Biochemist: The target is a transcriptional regulator from Gammaproteobacteria, or possibly one domain of it, and the design is a 63-residue minibinder.

Target sequence: MKRPVHLPLYHEFLELFDNYEIQNWEAKQFWEKLNINQIYRNDKTKRLMYSGLKVLIRFQYLEVNHETSRKNVFSYTETPRMNELRNRTKKQKLEEIFSKKKTEFLDQIKDKENNIEFLESLLSDDKTLEKYFINHKETMENDIKNIKSNIKLMDDIMNK

Starting binder: MDEYERVYAFYKELFEVAREKGVTSEEEFARFASELAKKYGVEDISSSTIGFAFIMYLDSLKS

Modelled complex:
Amino acid sequence: MKRPVHLPLYHEFLELFDNYEIQNWEAKQFWEKLNINQIYRNDKTKRLMYSGLKVLIRFQYLEVNHETSRKNVFSYTETPRMNELRNRTKKQKLEEIFSKKKTEFLDQIKDKENNIEFLESLLSDDKTLEKYFINHKETMENDIKNIKSNIKLMDDIMNK
Amino acid sequence: MDEYERVYAFYKELFEVAREKGVTSEEEFARFASELAKKYGVEDISSSTIGFAFIMYLDSLKS
């Protein structure tokens, strides 16, 4: 039987798990550490947190530690499955970083290519200027090669 | 509806639509998420957070 699942406060819980290991926590510690905007620190959002804790237990990211639980106060501990979530989240954050960096690198290549074309046009006007420009042109060509190598490295990392 | 209620309703409908359409790929799930984000005014939700929701969605299909 399939049931819909929605975790309240996905972003807030995801951020929490990146920053903390959860061992013998009570709901109070979750409430204190979740990065919730102060204007939403109210009873309604607190109920969403409790619903989220139930979902995390149902799908075995958290468990209740019966030895450290008190009457009417549950003690929560993460399961080994939490590391599967952390690893996937780290991979997706890395993908976002690399995509942005790749765009920046492609822009840098384009700028250096435009500058090389500009220098070549100056040399077409007066070949005696070659001595002044050749080292700069060669430096930019080498920079492009290195930037392309970095792009390939990022692509290789993400394809694994 | 406050921001947290909009986000919650967004995920609820996202899971319902994905389940109805038989979505099993993250790319397709993210496309539905992008479309629904406009409806709920939550277009700033990160791909990392949508990825977490996708993991939970796939887990919900295994039950």
């Amino acid at each position: 039987m399939k049931r819909p699942v929605h975790l309240p406060l996905y972003h807030e819980f995801l951020e929490l798990f990146d920053n903390y290991e959860i061992q013998n926590w009570e709901a109070k510690q979750f409430w204190e550490k979740l990065n919730i905007n102060q204007i939403y620190r109210n009873d309604k959002t607190k109920r969403l947190m409790y619903s989220g804790l139930k979902v995390l237990i149902r799908f075995q990211y958290l468990e209740v530690n019966h030895e450290t639980s008190r009457k009417n106060v549950f003690s929560y501990t993460e399961t080994p499955r939490m590391n599967e979530l952390r690893n996937r989240t780290k991979k997706q954050k890395l993908e976002e970083i690399f995509s942005k960096k790749k765009t920046e690198f492609l822009d840098q290549i384009k700028d250096k290519e435009n500058n090389i074309e500009f220098l070549e046009s100056l040399l077409s006007d007066d070949k005696t200027l070659e001595k002044y420009f050749i080292n700069h042109k060669e430096t930019m060509e080498n920079d492009i090669k290195n930037i392309k190598s970095n792009i390939k490295l990022m692509d290789d990392i993400m394809n694994k | 509806m406050d921001e947290y209620e909009r986000v919650y309703a967004f995920y609820k409908e996202l899971f319902e639509v994905a389940r109805e359409k038989g979505v099993t790929s993250e790319e397709e799930f993210a496309r539905f998420a992008s479309e629904l984000a406009k409806k709920y005014g939550v277009e700033d939700i990160s791909s990392s957070t949508i990825g977490f929701a996708f993991i939970m969605y796939l887990d919900s299909l295994k039950s």

Where do they meet?

Structural biologist: The binder's first helix lies along the target's N-terminal loop, near His6, and reaches target Tyr40. Its third helix covers a largely hydrophobic patch around target Tyr10, Leu14, Phe59 and Leu85, bordered by charged residues. Every structure and outcome here is computed rather than measured, with each effect drawn from comparing predicted interfaces. Each trial makes a replacement in the best design so far, which we call the reference.

Biochemist: Suppose I claim that the Ser63Leu variant and the starting design bind about equally. True or false?

Structural biologist: False; the variant is predicted to bind better. Ser63, at the binder's C-terminus, only grazes target Lys2, whereas leucine rests against target Arg58 and Phe59. A hydrophobic side chain probably helps hold the tail against that aromatic ring. Leu63 is carried forward into the reference.

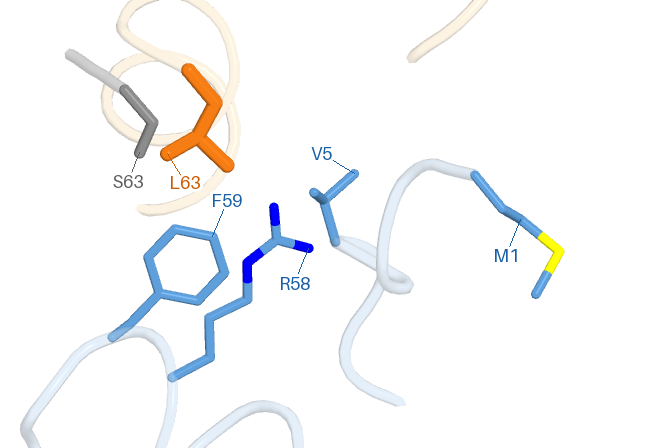
Ser63Leu is shown near target Val5, Arg58 and Phe59, with the old side chain gray, the new one orange and target residues blue. Only one of the repeated predictions is pictured each time, with dashes for its possible hydrogen bonds; a bond that most other predictions lack is treated as absent in the text.

Biochemist: What's the binding outcome of Glu26Trp?

Structural biologist: A large predicted reduction. Glu26, in the binder's second helix, forms a salt bridge with target Arg88 and a hydrogen bond to target Gln92. With tryptophan, the binder has no reliable placement. The likely cost is trading a complementary charge for a bulky neutral ring, and Glu26 stays.

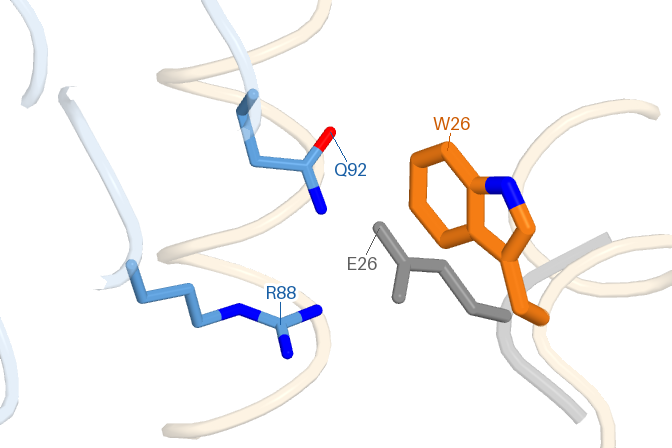
Glu26Trp is laid onto the reference pose beside target Arg88 and Gln92.

Biochemist: Does Ile55Asn disrupt the binder's association with the target?

Structural biologist: No, association is predicted to improve. Ile55, in the third helix, leans on target Arg88, while asparagine only brushes that residue and target Tyr61. A polar group may suit this charged border better, though the contacts alone don't explain the gain. Asn55 joins Leu63 in the reference.

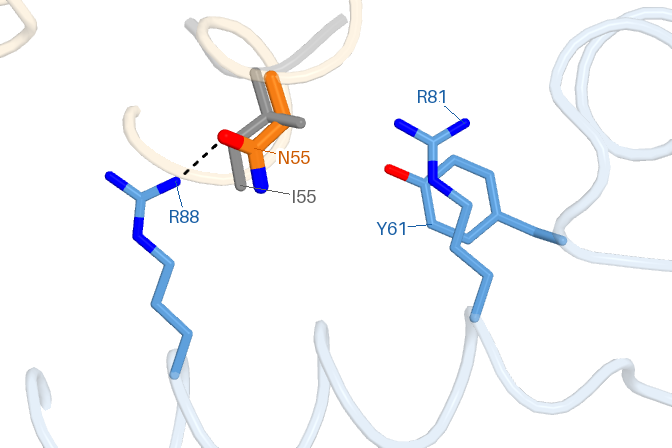
Ile55Asn is shown with target Tyr61, Arg81 and Arg88.

Biochemist: Does Leu63Gln make this binder stickier?

Structural biologist: No, it is modelled as far less sticky. Leucine sits against target Phe59, but glutamine merely skims target Arg3, Arg58 and Phe59. Binder Ser48 and Thr49 gain contacts, while binder Tyr8 loses target Leu7. This supports a preference for a hydrophobic tail, and Leu63 remains.

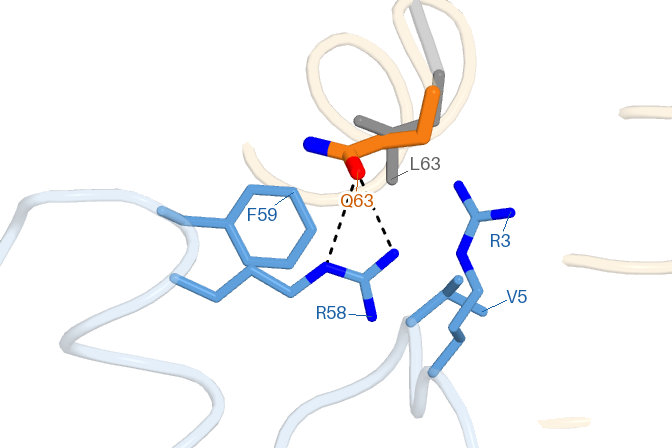
Leu63Gln is shown with target Arg3, Val5, Arg58 and Phe59.

Biochemist: Pick the word for the Arg19Met variant's binding: stronger or weaker?

Structural biologist: Weaker, by a wide predicted margin. In the reference, Arg19 of the first helix has no consistent target partner. Methionine and binder Phe15 both pick up target Pro4, while binder Tyr8 loses target Leu7. The helix may shift unfavorably, but the contacts don't clearly explain so large a drop. Arg19 is kept.

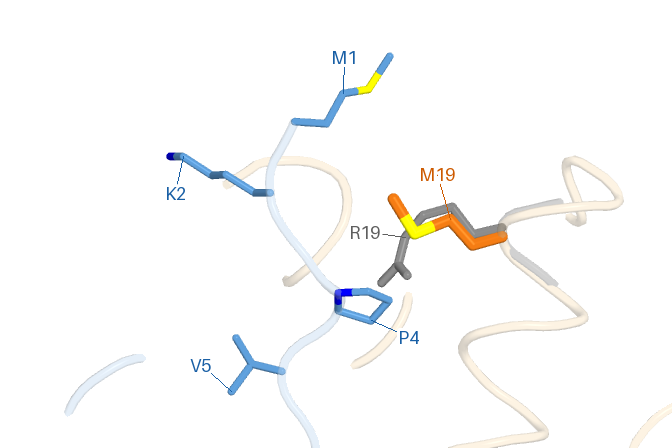
Arg19Met is shown with target Met1, Lys2, Pro4 and Val5.

Biochemist: True or false: the Ser47Lys variant and the reference bind about equally?

Structural biologist: False; the variant is predicted to bind worse. Ser47, at the start of the third helix, hydrogen-bonds to target Glu96 through both backbone and side chain. Lysine makes only glancing contact with target Gln92 and Glu96. An opposite charge apparently cannot replace those closely placed bonds, so Ser47 stays.

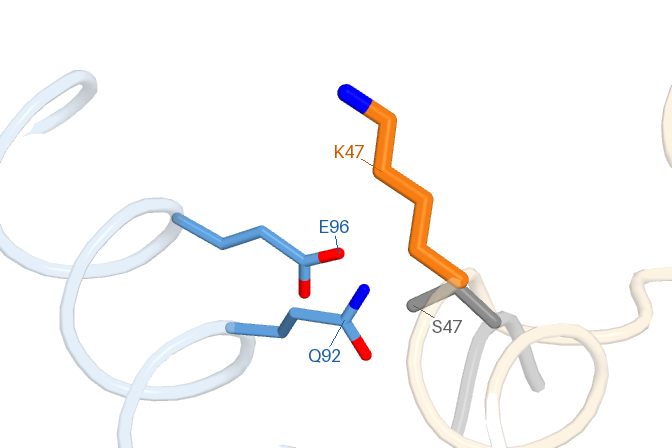
Ser47Lys is shown with target Gln92 and Glu96.

Biochemist: What does the Tyr11Asp trial do to binding?

Structural biologist: It brings a large computed reduction. Tyr11, in the first helix, lies against target Tyr10, and with aspartate no dependable complex emerges. A short, charged side chain presumably cannot supply that aromatic contact. The reference is unchanged.

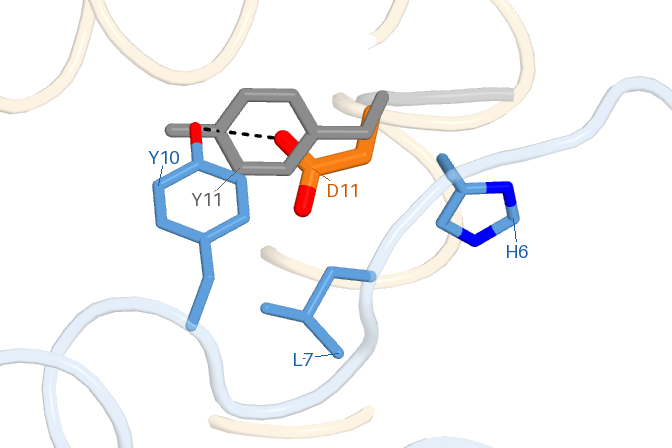
Tyr11Asp is shown with target His6, Leu7 and Tyr10.

Biochemist: Does Tyr11Phe disrupt association?

Structural biologist: Yes, severely, in the prediction. Phenylalanine still meets target Tyr10, but binder Tyr8 loses target Leu7 while gaining a hydrogen bond to target His6, and binder Thr49 loses target His11. The hydroxyl seems to matter, although no direct contact shows why. Tyr11 is retained.

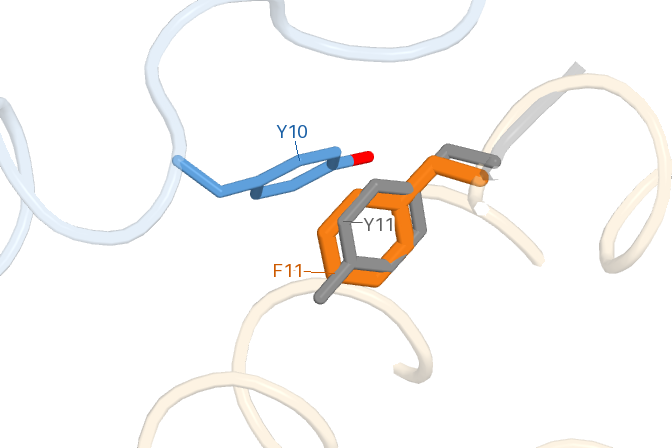
Tyr11Phe is shown with target Tyr10.

Biochemist: Is the binder stickier with Lys12Asn?

Structural biologist: No, it is expected to be much less sticky. Lys12, in the first helix, rests on target His6, while the asparagine variant cannot be placed with confidence. Lysine's long carbon chain may give that ring a surface that a short polar residue cannot. Lys12 stays.

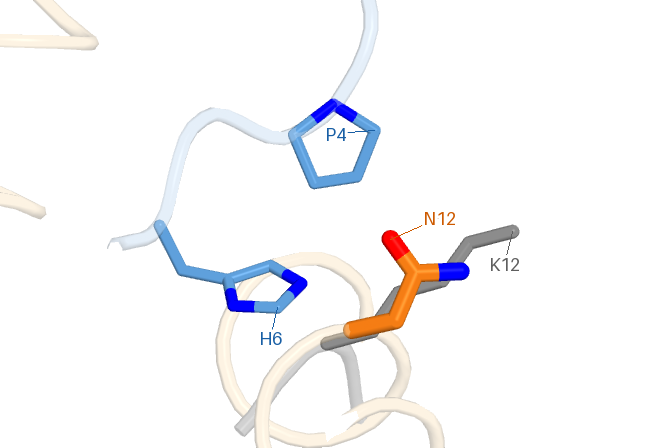
Lys12Asn is shown with target Pro4 and His6.

Biochemist: Stronger or weaker with Tyr8Asn?

Structural biologist: Much weaker, as modelled. Tyr8, in the first helix, nestles among target His6, Leu7, Pro8 and Leu48; asparagine offers just a hydrogen bond to His6. Binder Tyr11 also gains His6, but binder Glu26 loses its bond to target Gln92. The new contacts seem a poor exchange for the ring's broad coverage, and Tyr8 remains.

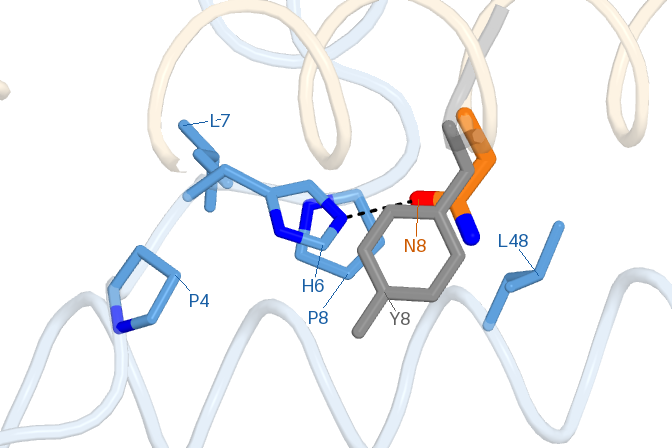
Tyr8Asn is shown with target His6, Leu7, Pro8 and Leu48.

Biochemist: I claim the Ala53Val variant binds about as well as the reference. True or false?

Structural biologist: False; its predicted binding is far worse. Either residue touches target Tyr10 from the third helix. With valine, however, binder Thr49 loses that tyrosine, binder Phe52 loses target Tyr61, and binder Tyr8 trades target Leu7 for a hydrogen bond to target His6. The branched side chain probably crowds a close fit, so Ala53 stays.

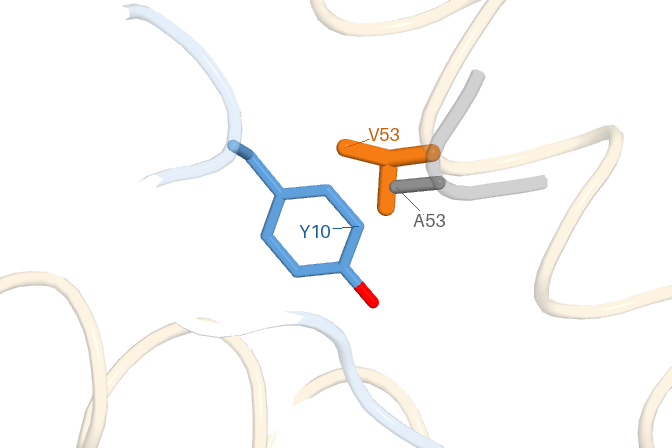
Ala53Val is shown with target Tyr10.

Biochemist: What's the outcome of Phe52Tyr?

Structural biologist: A steep reduction in predicted binding. Phe52 projects from the third helix into a pocket of target Leu7, Tyr10, Leu14, Tyr61 and Leu85. The tyrosine variant finds no convincing bound arrangement. Perhaps a hydroxyl at the ring's tip would be buried without a suitable partner. The replacement is dropped.

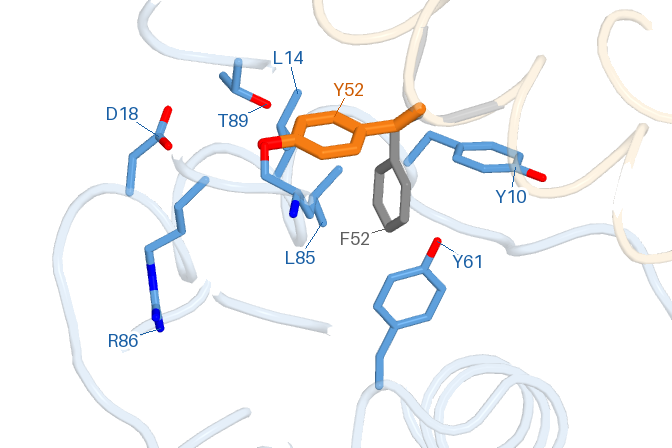
Phe52Tyr is laid onto the reference pose among target Tyr10, Leu14, Tyr61 and Leu85.

Biochemist: Does Tyr4Ser disrupt association?

Structural biologist: Yes, the predicted disruption is large. Tyr4, early in the first helix, contacts target Leu9, Glu12, Ile36 and Tyr40, and hydrogen-bonds to the backbone of target Asn37. Serine leaves the binder's position uncertain. It has a hydroxyl too, but probably lacks the reach and surface for either job. Tyr4 is kept.

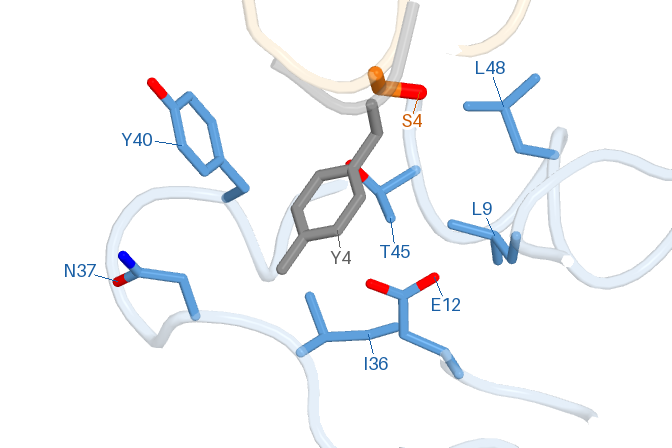
Tyr4Ser is laid onto the reference pose among target Leu9, Glu12, Ile36, Asn37 and Tyr40.

Biochemist: Does Leu63Glu make the binder stickier?

Structural biologist: No, far less sticky in the prediction. Leucine lies against target Phe59, whereas glutamate yields no trustworthy complex. Although target Arg3 and Arg58 are nearby, covering the aromatic ring appears to be worth more than offering them a negative charge. Leu63 stays.

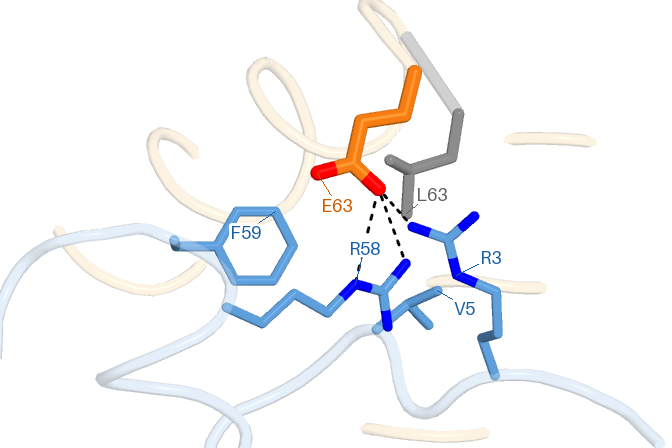
Leu63Glu is shown with target Arg3, Val5, Arg58 and Phe59.

Biochemist: Which word fits binding with Tyr8Leu, stronger or weaker?

Structural biologist: Weaker, with a large computed loss. Tyrosine spans target His6, Leu7, Pro8 and Leu48, but with leucine the binder has no well-defined position. Hydrophobicity alone seems insufficient here; the flat ring, its hydroxyl or both may be needed. The reference keeps Tyr8.

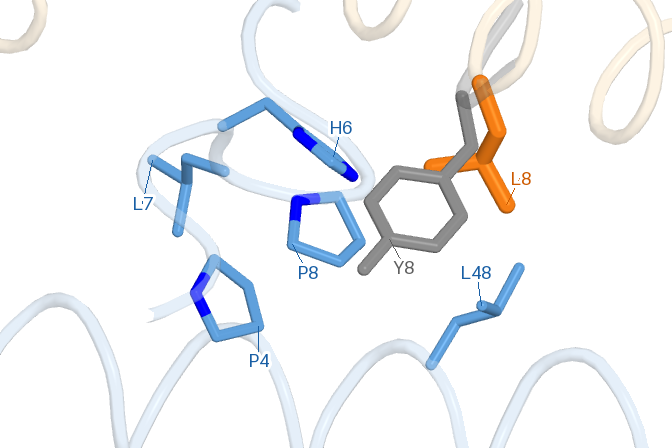
Tyr8Leu is shown with target His6, Leu7, Pro8 and Leu48.

Biochemist: The Phe52Trp variant and the reference bind about equally: true or false?

Structural biologist: False; the variant is predicted to bind better. Tryptophan keeps phenylalanine's partners, reaches target Phe13, Phe17 and Leu56, and hydrogen-bonds to target Tyr61. Elsewhere, binder Ser60 gains target Phe59 and binder Thr49 loses target His11. The indole likely fills the pocket more fully, with its NH better placed for bonding than tyrosine's hydroxyl. Trp52 enters the reference alongside Asn55 and Leu63.

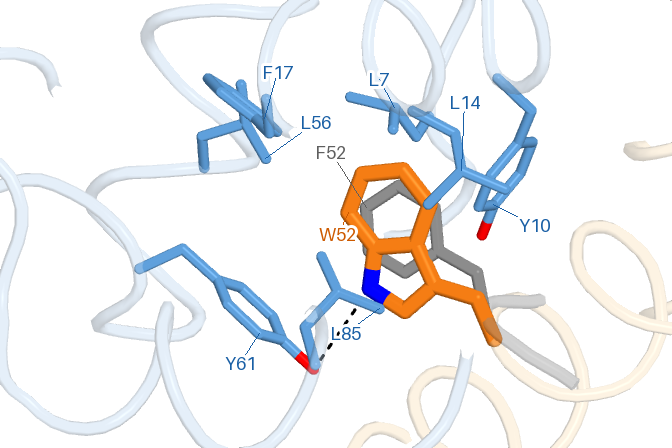
Phe52Trp is shown with target Leu7, Tyr10, Leu14, Phe17, Leu56, Tyr61 and Leu85.

Biochemist: How does binding come out with Asp2Ser?

Structural biologist: Greatly reduced, by prediction. Asp2, in the binder's N-terminal loop, lies against target Tyr40, and the serine variant has no reliable placement. Negative charge near target Lys44 may help, but the Tyr40 contact alone doesn't explain the effect. Asp2 remains.

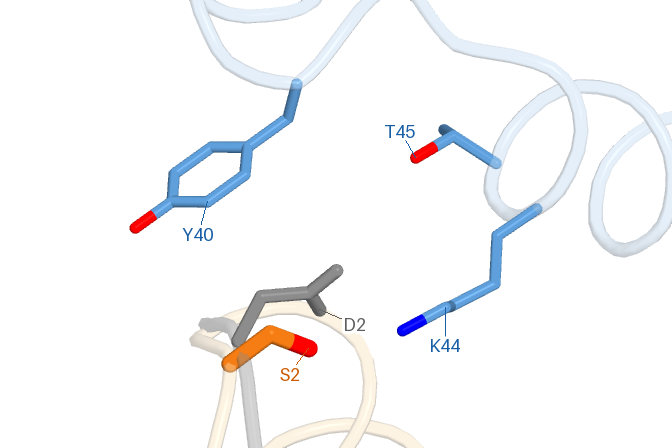
Asp2Ser is laid onto the reference pose beside target Tyr40, Lys44 and Thr45.

Biochemist: Does Ser48Lys disrupt association?

Structural biologist: Yes, modelled association suffers badly. Ser48, in the third helix, makes only faint contact with target Leu14, Thr89, Gln92, Lys93 and Glu96. With lysine, no clear binding arrangement appears. A long, positive side chain may be crowded there, or repelled by target Lys93. Ser48 stays.

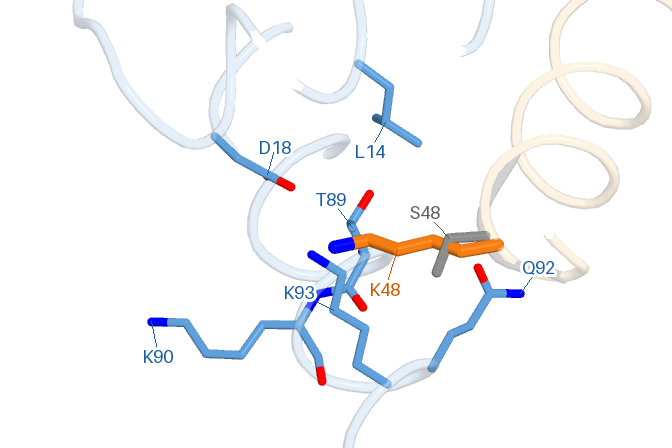
Ser48Lys is laid onto the reference pose among target Leu14, Thr89, Gln92 and Lys93.

Biochemist: Does Lys12Ser make the binder stickier?

Structural biologist: No, it is predicted to be much less sticky. Serine still touches target His6 and adds a hydrogen bond to it, while binder Val7 and Tyr11 gain target His11. But binder Tyr8 loses target Leu7, and binder Trp52 loses target Leu56 and its bond to target Tyr61. A shorter residue may shift the whole binder at the pocket's expense. Lys12 is retained.

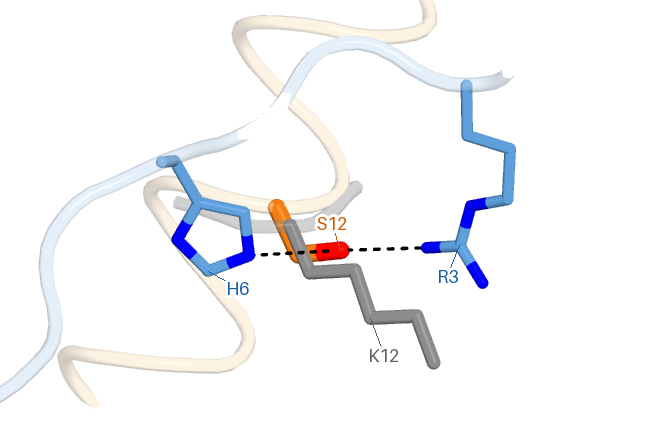
Lys12Ser is shown with target Arg3 and His6.

Biochemist: Which design is best overall?

Structural biologist: Phe52Trp/Ile55Asn/Ser63Leu, which has a confidently modelled interface and is predicted to bind far better than the start.

Final binder: MDEYERVYAFYKELFEVAREKGVTSEEEFARFASELAKKYGVEDISSSTIGWAFNMYLDSLKL

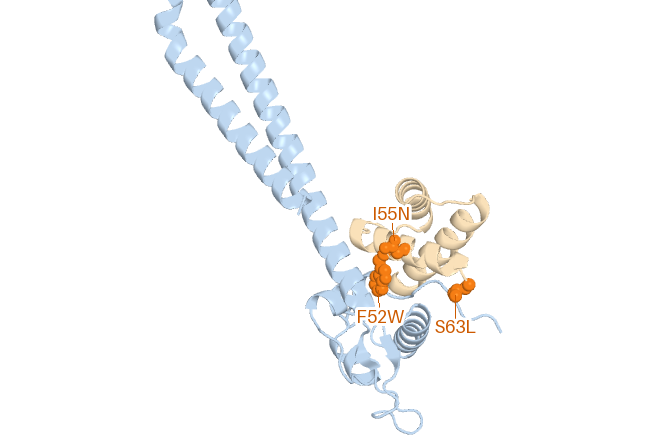
The whole final complex is shown with the target pale blue, the binder pale orange and the side chains that differ from the start as orange spheres.

Biochemist: So what does this target want from a binder?

Structural biologist: The predictions favor aromatic anchors: tryptophan at binder position 52, filling the hydrophobic pocket and bonding to target Tyr61, and tyrosines at 4, 8 and 11 along the first helix. They also favor the long Lys12 against target His6 and the hydrophobic Leu63 against target Phe59. Around the rim, they prefer acidic Glu26 opposite target Arg88, small Ser47 bonding to target Glu96 and, for less clear reasons, binder Asp2, Arg19 and Asn55.

They argue against bulk at binder positions 48 and 53, lysine at 47, tyrosine at 52, polar residues at 63, and trimming the first helix's anchors, even by the hydroxyl of Tyr11. A new local contact is best judged against the whole interface, since several variants with much weaker predicted binding gain contacts while binder Tyr8 loses its hold on target Leu7.